# Designing a minibinder around a loop phenylalanine

A phenylalanine sits in a loop between two helical stretches of our target, the MSMEG_0570 family nitrogen starvation response protein from Rhodospirillales. A lysine and a tyrosine come shortly before it, and an arginine and a glutamate lie beyond it. This is the site that our 92-residue minibinder faces.

Target: MPEMWFDISWPDGREERCYSPSLIVRERLTEDTAYALPAFMARAEEALREASARVQAKYGFPCSRALGQIERLQASAKSFDHQPGALVRVRQFLDKG

Starting design: DDDDVDVVVVDIDGEEIEIDEGESLNPYLHPYFKDIISFLKSADKDPNVKIVLEEKGNILDIRFRDEDGDSIVIRLKKKNGKYYIIAVYPFQ

The predicted pose of the binder on its target:
């Protein structure tokens, strides 16, 4: 399955290029779209965990890069736990790194 | 007594690769160390799995491609003559 990247903007404007080992992110997120922080996190984590689960089903161990991306997203999101209405903007998808 | 579980030999260019569990820096991979070693040993003996080693600086990628075209890389970091698993992910 082709890997991909998705660029986001955190509520403070900081940009991050996120990794996914599969295209499932395209089914869970939409380009040029702002999400409430909890909705973004739910969608992104579900996509990345599903991508990692496919690796684990085949080989017996998870995709560490996908799980690391989840951890980085979770760490960044903590900075905004106290901001009602915080938005994360999905800017673009990149199919080639 | 010699603990061979911590050493995996991949013979692509005549290189023996010693892999140490004790400094795995990825918490998601540490519980799977034995599973990854088992995979390395099985894949090394499978004539239908293509193995390519690529080393840049202190990073060694061991890339595996099976007959179905599925691919995975196990990335290792070299430190003090030993290798440590730092990432596992599919590639194209």
């Amino acid at each position: 399955m082709p890997e991909m990247w998705f660029d986001i903007s955190w509520p403070d404007g900081r940009e991050e290029r996120c990794y996914s080992p599969s295209l499932i992110v395209r089914e869970r997120l939409t380009e040029d779209t702002a999400y409430a922080l909890p909705a973004f996190m739910a969608r992104a984590e579900e996509a990345l965990r599903e991508a990692s689960a496919r690796v684990q089903a085949k080989y017996g161990f998870p995709c560490s890069r996908a799980l690391g991306q989840i951890e980085r997203l979770q760490a960044s999101a903590k900075s905004f736990d106290h901001q009602p209405g915080a938005l994360v903007r999905v800017r673009q998808f990149l199919d080639k790194g | 007594d010699d603990d061979d579980v911590d050493v995996v030999v991949v013979d692509i260019d005549g290189e023996e690769i010693e892999i140490d569990e004790g400094e795995s820096l990825n918490p998601y991979l540490h519980p799977y160390f034995k599973d990854i070693i088992s995979f390395l040993k099985s894949a090394d003996k499978d004539p239908n799995v293509k193995i390519v080693l690529e080393e840049k600086g202190n990073i060694l990628d061991i890339r595996f491609r099976d007959e179905d075209g599925d691919s995975i890389v196990i990335r290792l970091k070299k430190k003090n003559g030993k290798y440590y698993i730092i990432a596992v992910y599919p590639f194209q």

Nothing here is measured in a lab: both the structures and the outcomes are computed predictions.

At the start, binder residues Y32, I36, F39 and V88 surround that phenylalanine, target F61, while the backbone of V88 hydrogen-bonds to target S64. Every edit below is made to the binder, and each design is built on and compared with the best design so far.

## The rim of the site

Problem: Y89E puts a glutamate in place of a strand tyrosine that rests against target R65. Does it improve predicted binding?

Solution: No, it is predicted to bind worse, so Y89 stays. No reliable bound arrangement emerges. Glutamate looks like a natural partner for arginine, but the broad ring may offer packing that a charge cannot replace.

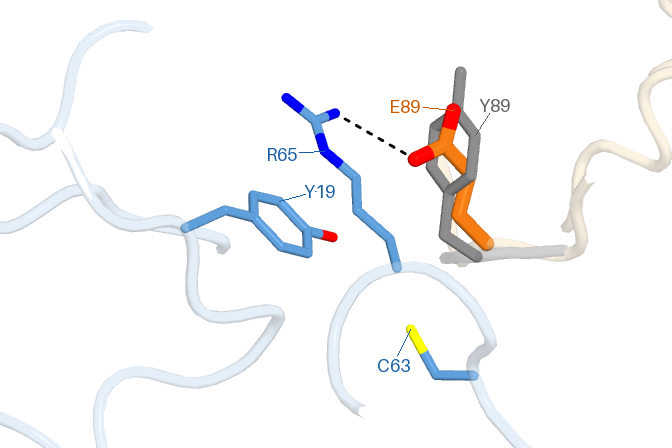
Y89E beside target Y19, C63 and R65, with the old side chain in gray, the new one in orange and target residues in blue. Throughout, dashed lines are the polar contacts of just the one model drawn; the text goes by what most predictions agree on, which may be fewer bonds.

Problem: D35T changes a helix aspartate that only grazes target G60 and F61. Is this a predicted improvement on the best design so far?

Solution: No, the two are roughly equal, and D35 stays. Threonine settles against target G60, but a glycine offers little surface, so the contact is probably worth little.

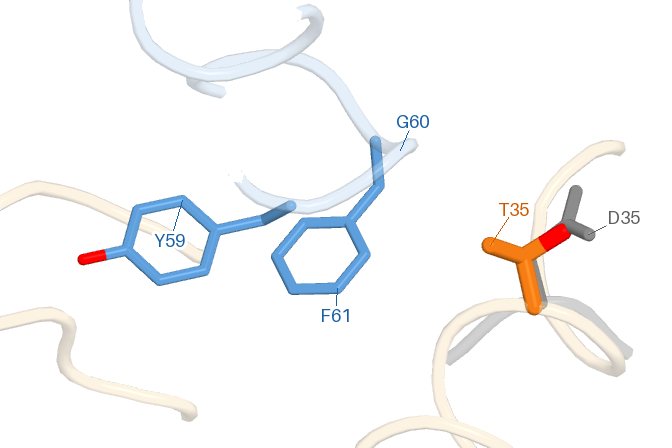
D35T beside target Y59, G60 and F61.

Problem: P27K replaces a loop proline that has no lasting contact with the target. Is this design predicted to bind more strongly?

Solution: Yes, it appears to, and P27K is carried forward. The lysine forms a salt bridge with target E71, and elsewhere binder D68 gains one with target K58. A long, positive side chain seems to reach a charge that proline leaves unused.

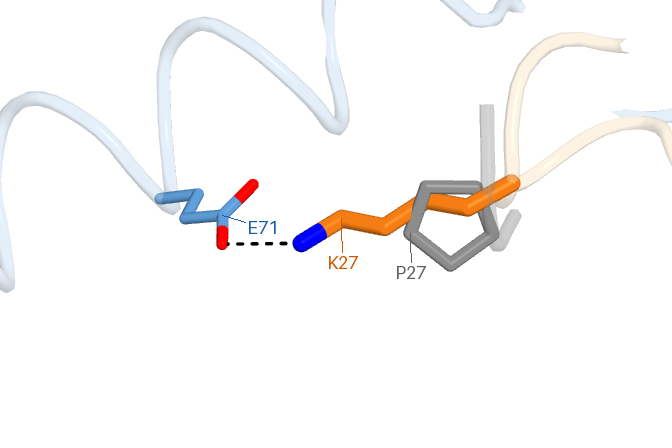
P27K with target E71.

## The aromatic patch and its neighboring lysine

Problem: L29K/I36L/I72S changes a loop leucine lying against target P62 and S64, a helix isoleucine against target F61, and a strand isoleucine against target Y59. Is the prediction better, worse or a tie?

Solution: Worse by a wide margin, and all three edits are dropped. The binder can no longer be placed with confidence. Making two hydrophobic contacts polar is a plausible cause, though no single edit can be blamed.

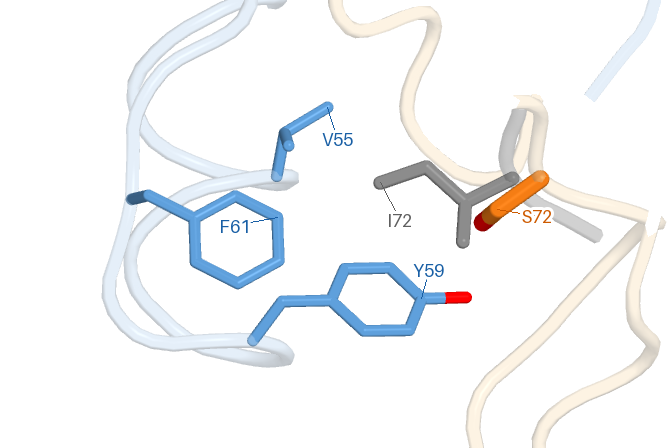
I72S near target V55, Y59 and F61, with the variant laid onto the earlier design's pose.

Problem: D35E/F39L/Y89L lengthens the aspartate near target G60 and puts leucines in place of two rings: F39, which meets target Y59 and F61, and Y89, which meets target R65. Can it out-bind the best design so far?

Solution: No, it is predicted to fall far short and is set aside. There is no trustworthy complex to inspect. The leucines may cover less surface than the rings do, but the three effects cannot be separated.

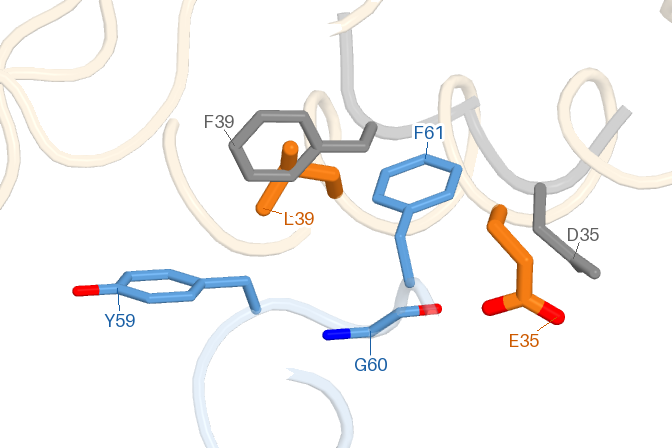
F39L and D35E beside target Y59, G60 and F61.

Problem: D66I swaps a strand aspartate, salt-bridged to target K58, for isoleucine. In which direction does it push predicted binding?

Solution: Downward, so D66 stays. Isoleucine finds target Y59, but the bridges from both D66 and D68 to target K58 disappear. The added hydrophobic contact apparently does not repay the lost charge pairing.

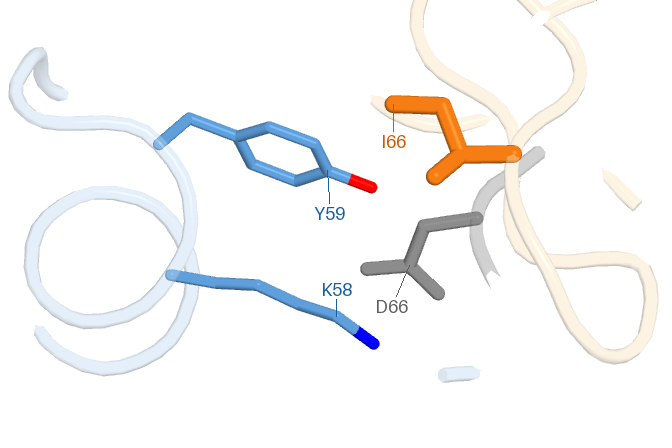
D66I with target K58 and Y59.

## Along the target's helices

Problem: Y28H changes a loop tyrosine that lies over target L67 and G68 and hydrogen-bonds to target E71. Does it make the binder bind better?

Solution: Yes, predicted binding goes up, and Y28H is kept. Histidine retains the hydrogen bond and the contact with target L67, but leaves target G68. The smaller polar ring may fit this edge more comfortably, although the contacts alone do not explain the gain.

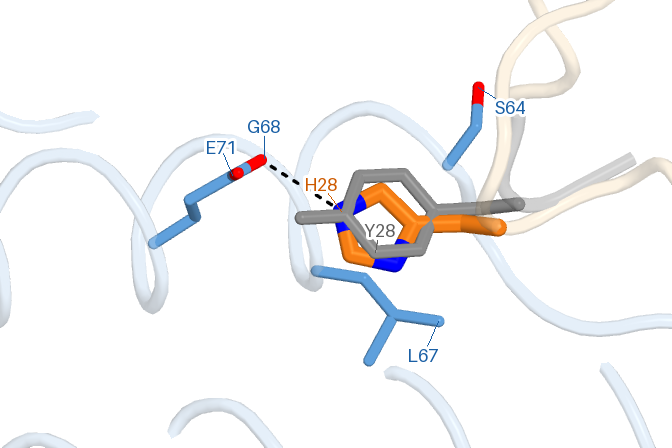
Y28H among target S64, L67, G68 and E71.

Problem: Y32D replaces a loop tyrosine that hydrogen-bonds to target Q56 and presses against target Q56, F61 and P62. Should we expect an improvement?

Solution: No, the prediction is a large step backward, and Y32 stays. Aspartate makes no consistent contact with the target. It is probably too short and too polar to stand in for a ring that supplies both packing and a hydrogen bond.

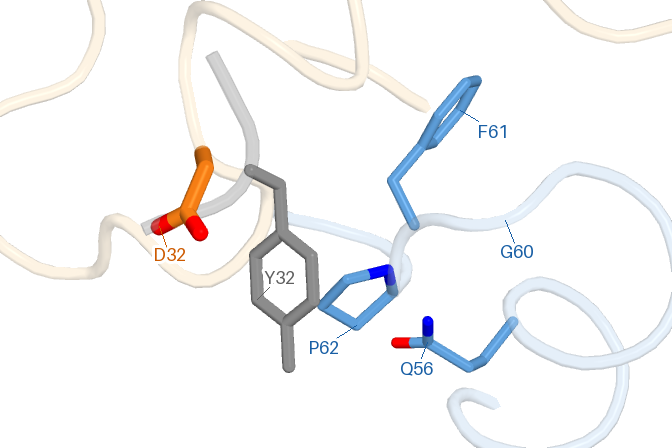
Y32D with target Q56, G60, F61 and P62.

Problem: A87E puts a glutamate on a strand where alanine just brushes target S64. Is this design predicted to bind more strongly?

Solution: Yes, it appears stronger, and A87E is carried forward. The glutamate lies along target R65 and forms a salt bridge with it. Binder R75 now also sits near that arginine, and the new negative charge may ease the repulsion between them.

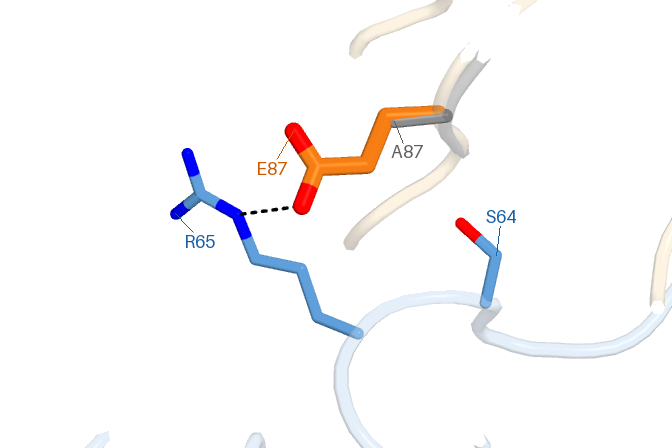
A87E with target S64 and R65.

## The pocket around target Y59 and F61

Problem: F39A cuts the helix phenylalanine that contacts target Y59 and F61 down to alanine. Which tag fits the prediction: better, worse or tie?

Solution: Worse, and greatly so, which leaves F39 in place. Alanine still touches target F61 but loses target Y59. The position seems to need enough bulk to span both rings.

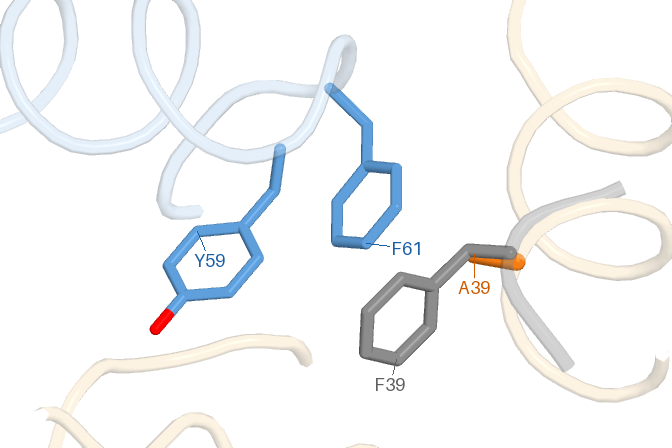
F39A facing target Y59 and F61.

Problem: D35N/S71I/V88T changes the aspartate skimming target G60 and F61, a strand serine skimming target Y59, and the valine that touches target F61 and bonds through its backbone to target S64. Can this design out-bind the best so far?

Solution: Yes, it is predicted to, and all three edits are kept. N35 hydrogen-bonds to the backbone of target G60. T88 keeps valine's contacts and adds a hydrogen bond to the backbone of target P62, while I71 still hardly meets target Y59. Binder I72 and I74 also gain contact with target F61. Satisfying the loop's backbone is an appealing explanation, since threonine adds a hydroxyl within valine's shape, but no one edit can take the credit.

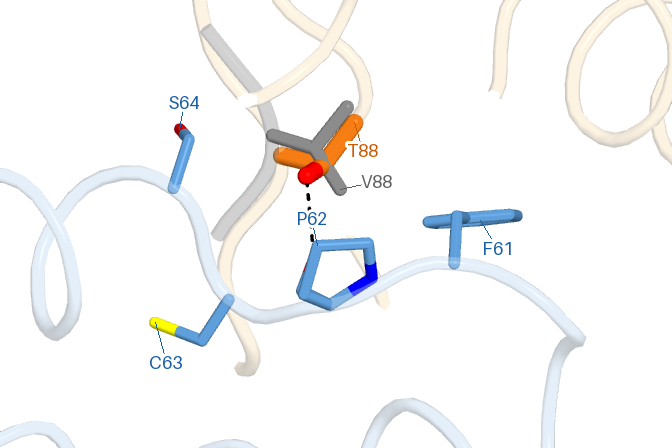
V88T alongside target F61, P62, C63 and S64.

Problem: I72L moves a branch in the side chain that sits against target Y59 and F61. Which way does it push predicted binding?

Solution: Sharply downward, so I72 stays. Leucine still touches both rings, but binder D66 and D70 lose their salt bridges to target K58, and D70 stops packing against it. A small change of shape seems to disturb the charged contacts next door.

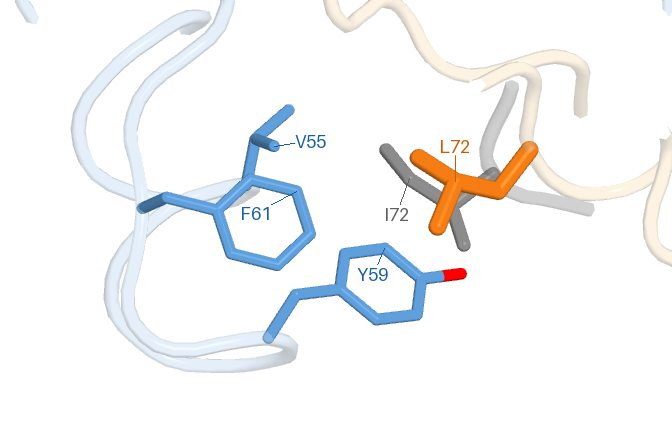
I72L with target V55, Y59 and F61.

## The binder's outlying charges

Problem: K41R exchanges a helix lysine with no regular target contact for arginine. Does it help the binder bind?

Solution: No, predicted binding stays about the same, and K41 remains. Arginine does not engage the target either, which is probably why the swap matters so little.

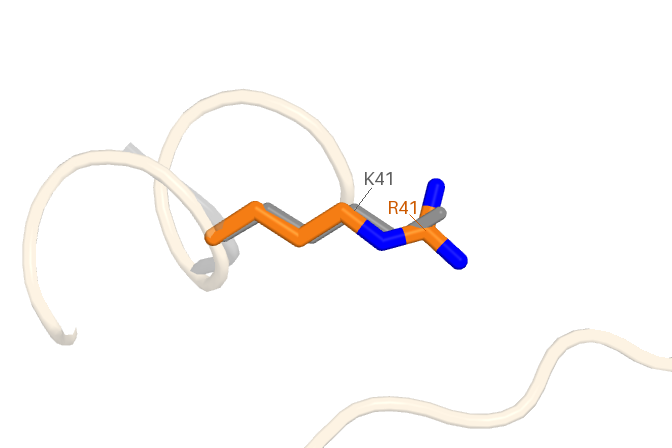
K41R, with no target residue close enough to draw.

Problem: K27R makes the same swap at the lysine paired with target E71. Is it predicted to improve on the best design so far?

Solution: No, it is roughly equal, so K27 stays. Arginine forms the same salt bridge, suggesting that either long, positive side chain can serve.

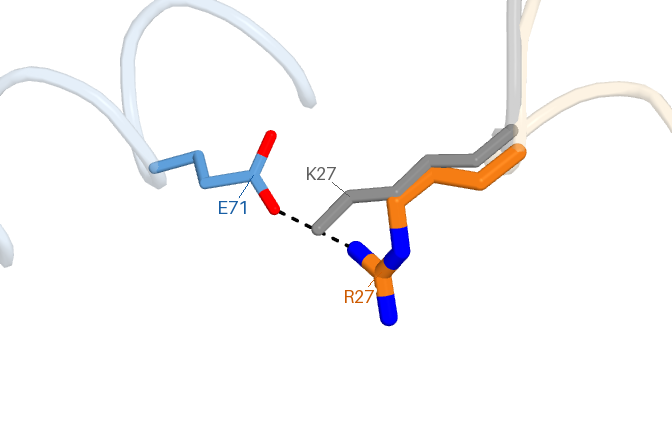
K27R with target E71.

## The strands facing the target's loop

Problem: T88Y puts a tyrosine where threonine touches target F61 and hydrogen-bonds to target P62 and S64. Is this design predicted to bind more strongly?

Solution: No, it appears far weaker, and T88 is retained. No convincing bound arrangement is found. Valine and threonine both fit here, so the large ring probably crowds the close approach between the two backbones.

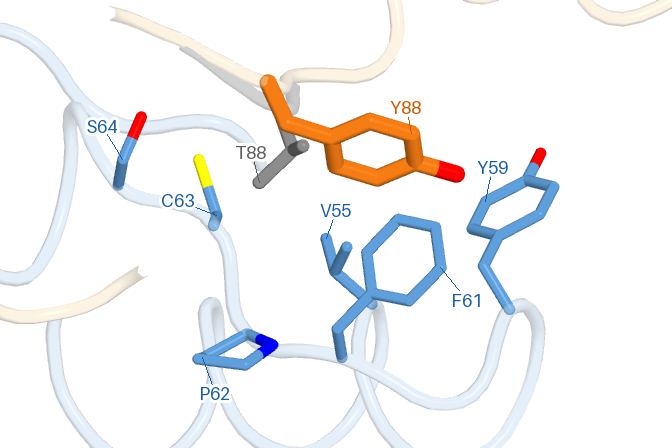
T88Y among target V55, Y59, F61, P62, C63 and S64.

Problem: I74Y replaces a strand isoleucine that leans on target F61. Does the prediction come out better, worse or tied?

Solution: Much worse, and I74 stays. The binder's placement becomes uncertain, so new contacts cannot be read. Tyrosine may take up room that target F61 needs, or bury a hydroxyl without a partner.

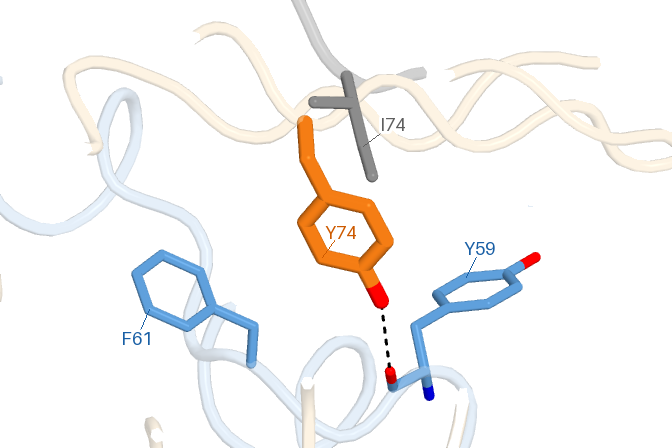
I74Y near target Y59 and F61.

Problem: I72F puts a phenylalanine in place of the isoleucine touching target Y59 and F61. Can it out-bind the best design so far?

Solution: No, it is predicted to fall short, and I72 stays. The ring keeps both contacts and reaches target V55, but binder D70 no longer packs against target K58, and I74 loses target F61. As with leucine, a different shape here seems to come at its neighbors' expense.

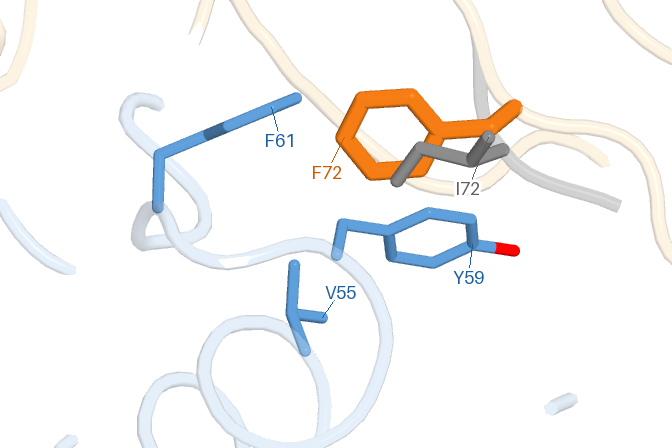
I72F with target V55, Y59 and F61.

## The whole interface

The best design overall carries P27K/Y28H/D35N/S71I/A87E/V88T. It is predicted to bind far better than the starting design, with a confidently modelled interface.

Final design: DDDDVDVVVVDIDGEEIEIDEGESLNKHLHPYFKNIISFLKSADKDPNVKIVLEEKGNILDIRFRDEDGDIIVIRLKKKNGKYYIIETYPFQ

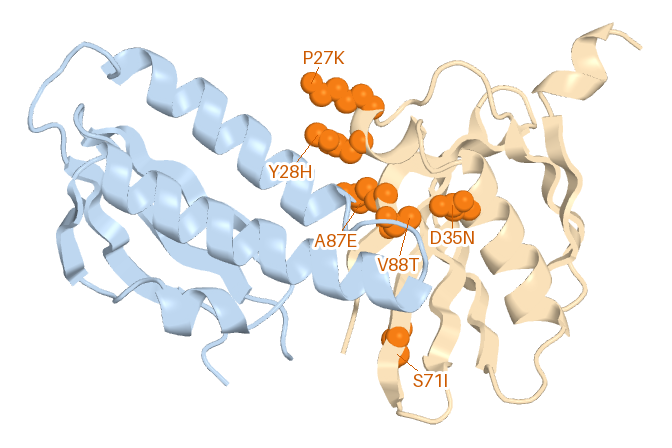
The final complex, with the target in pale blue, the binder in pale orange and side chains that differ from the start as orange spheres.

The predictions favor a closely fitted hydrophobic pocket around target F61 and neighboring Y59, built from aromatic rings at binder positions 32 and 39 and isoleucines at 36, 72 and 74. Position 88 suits a compact side chain that lets the backbones meet. T88 and N35 add hydrogen bonds to the target's loop, though their benefit is seen only together with S71I.

Around the pocket, the predictions favor complementary charge: aspartates at binder 66, 68 and 70 for target K58, glutamate at 87 for target R65, and lysine or arginine at 27 for target E71. Histidine is preferred to tyrosine at 28, and tyrosine to glutamate at 89.

They argue against replacing the rings at 32 and 39 with small side chains, forcing tyrosine into 74 or 88, or trading the charge at 66 for a hydrophobic contact. At 72, even the modest change from isoleucine to leucine carries a large predicted cost.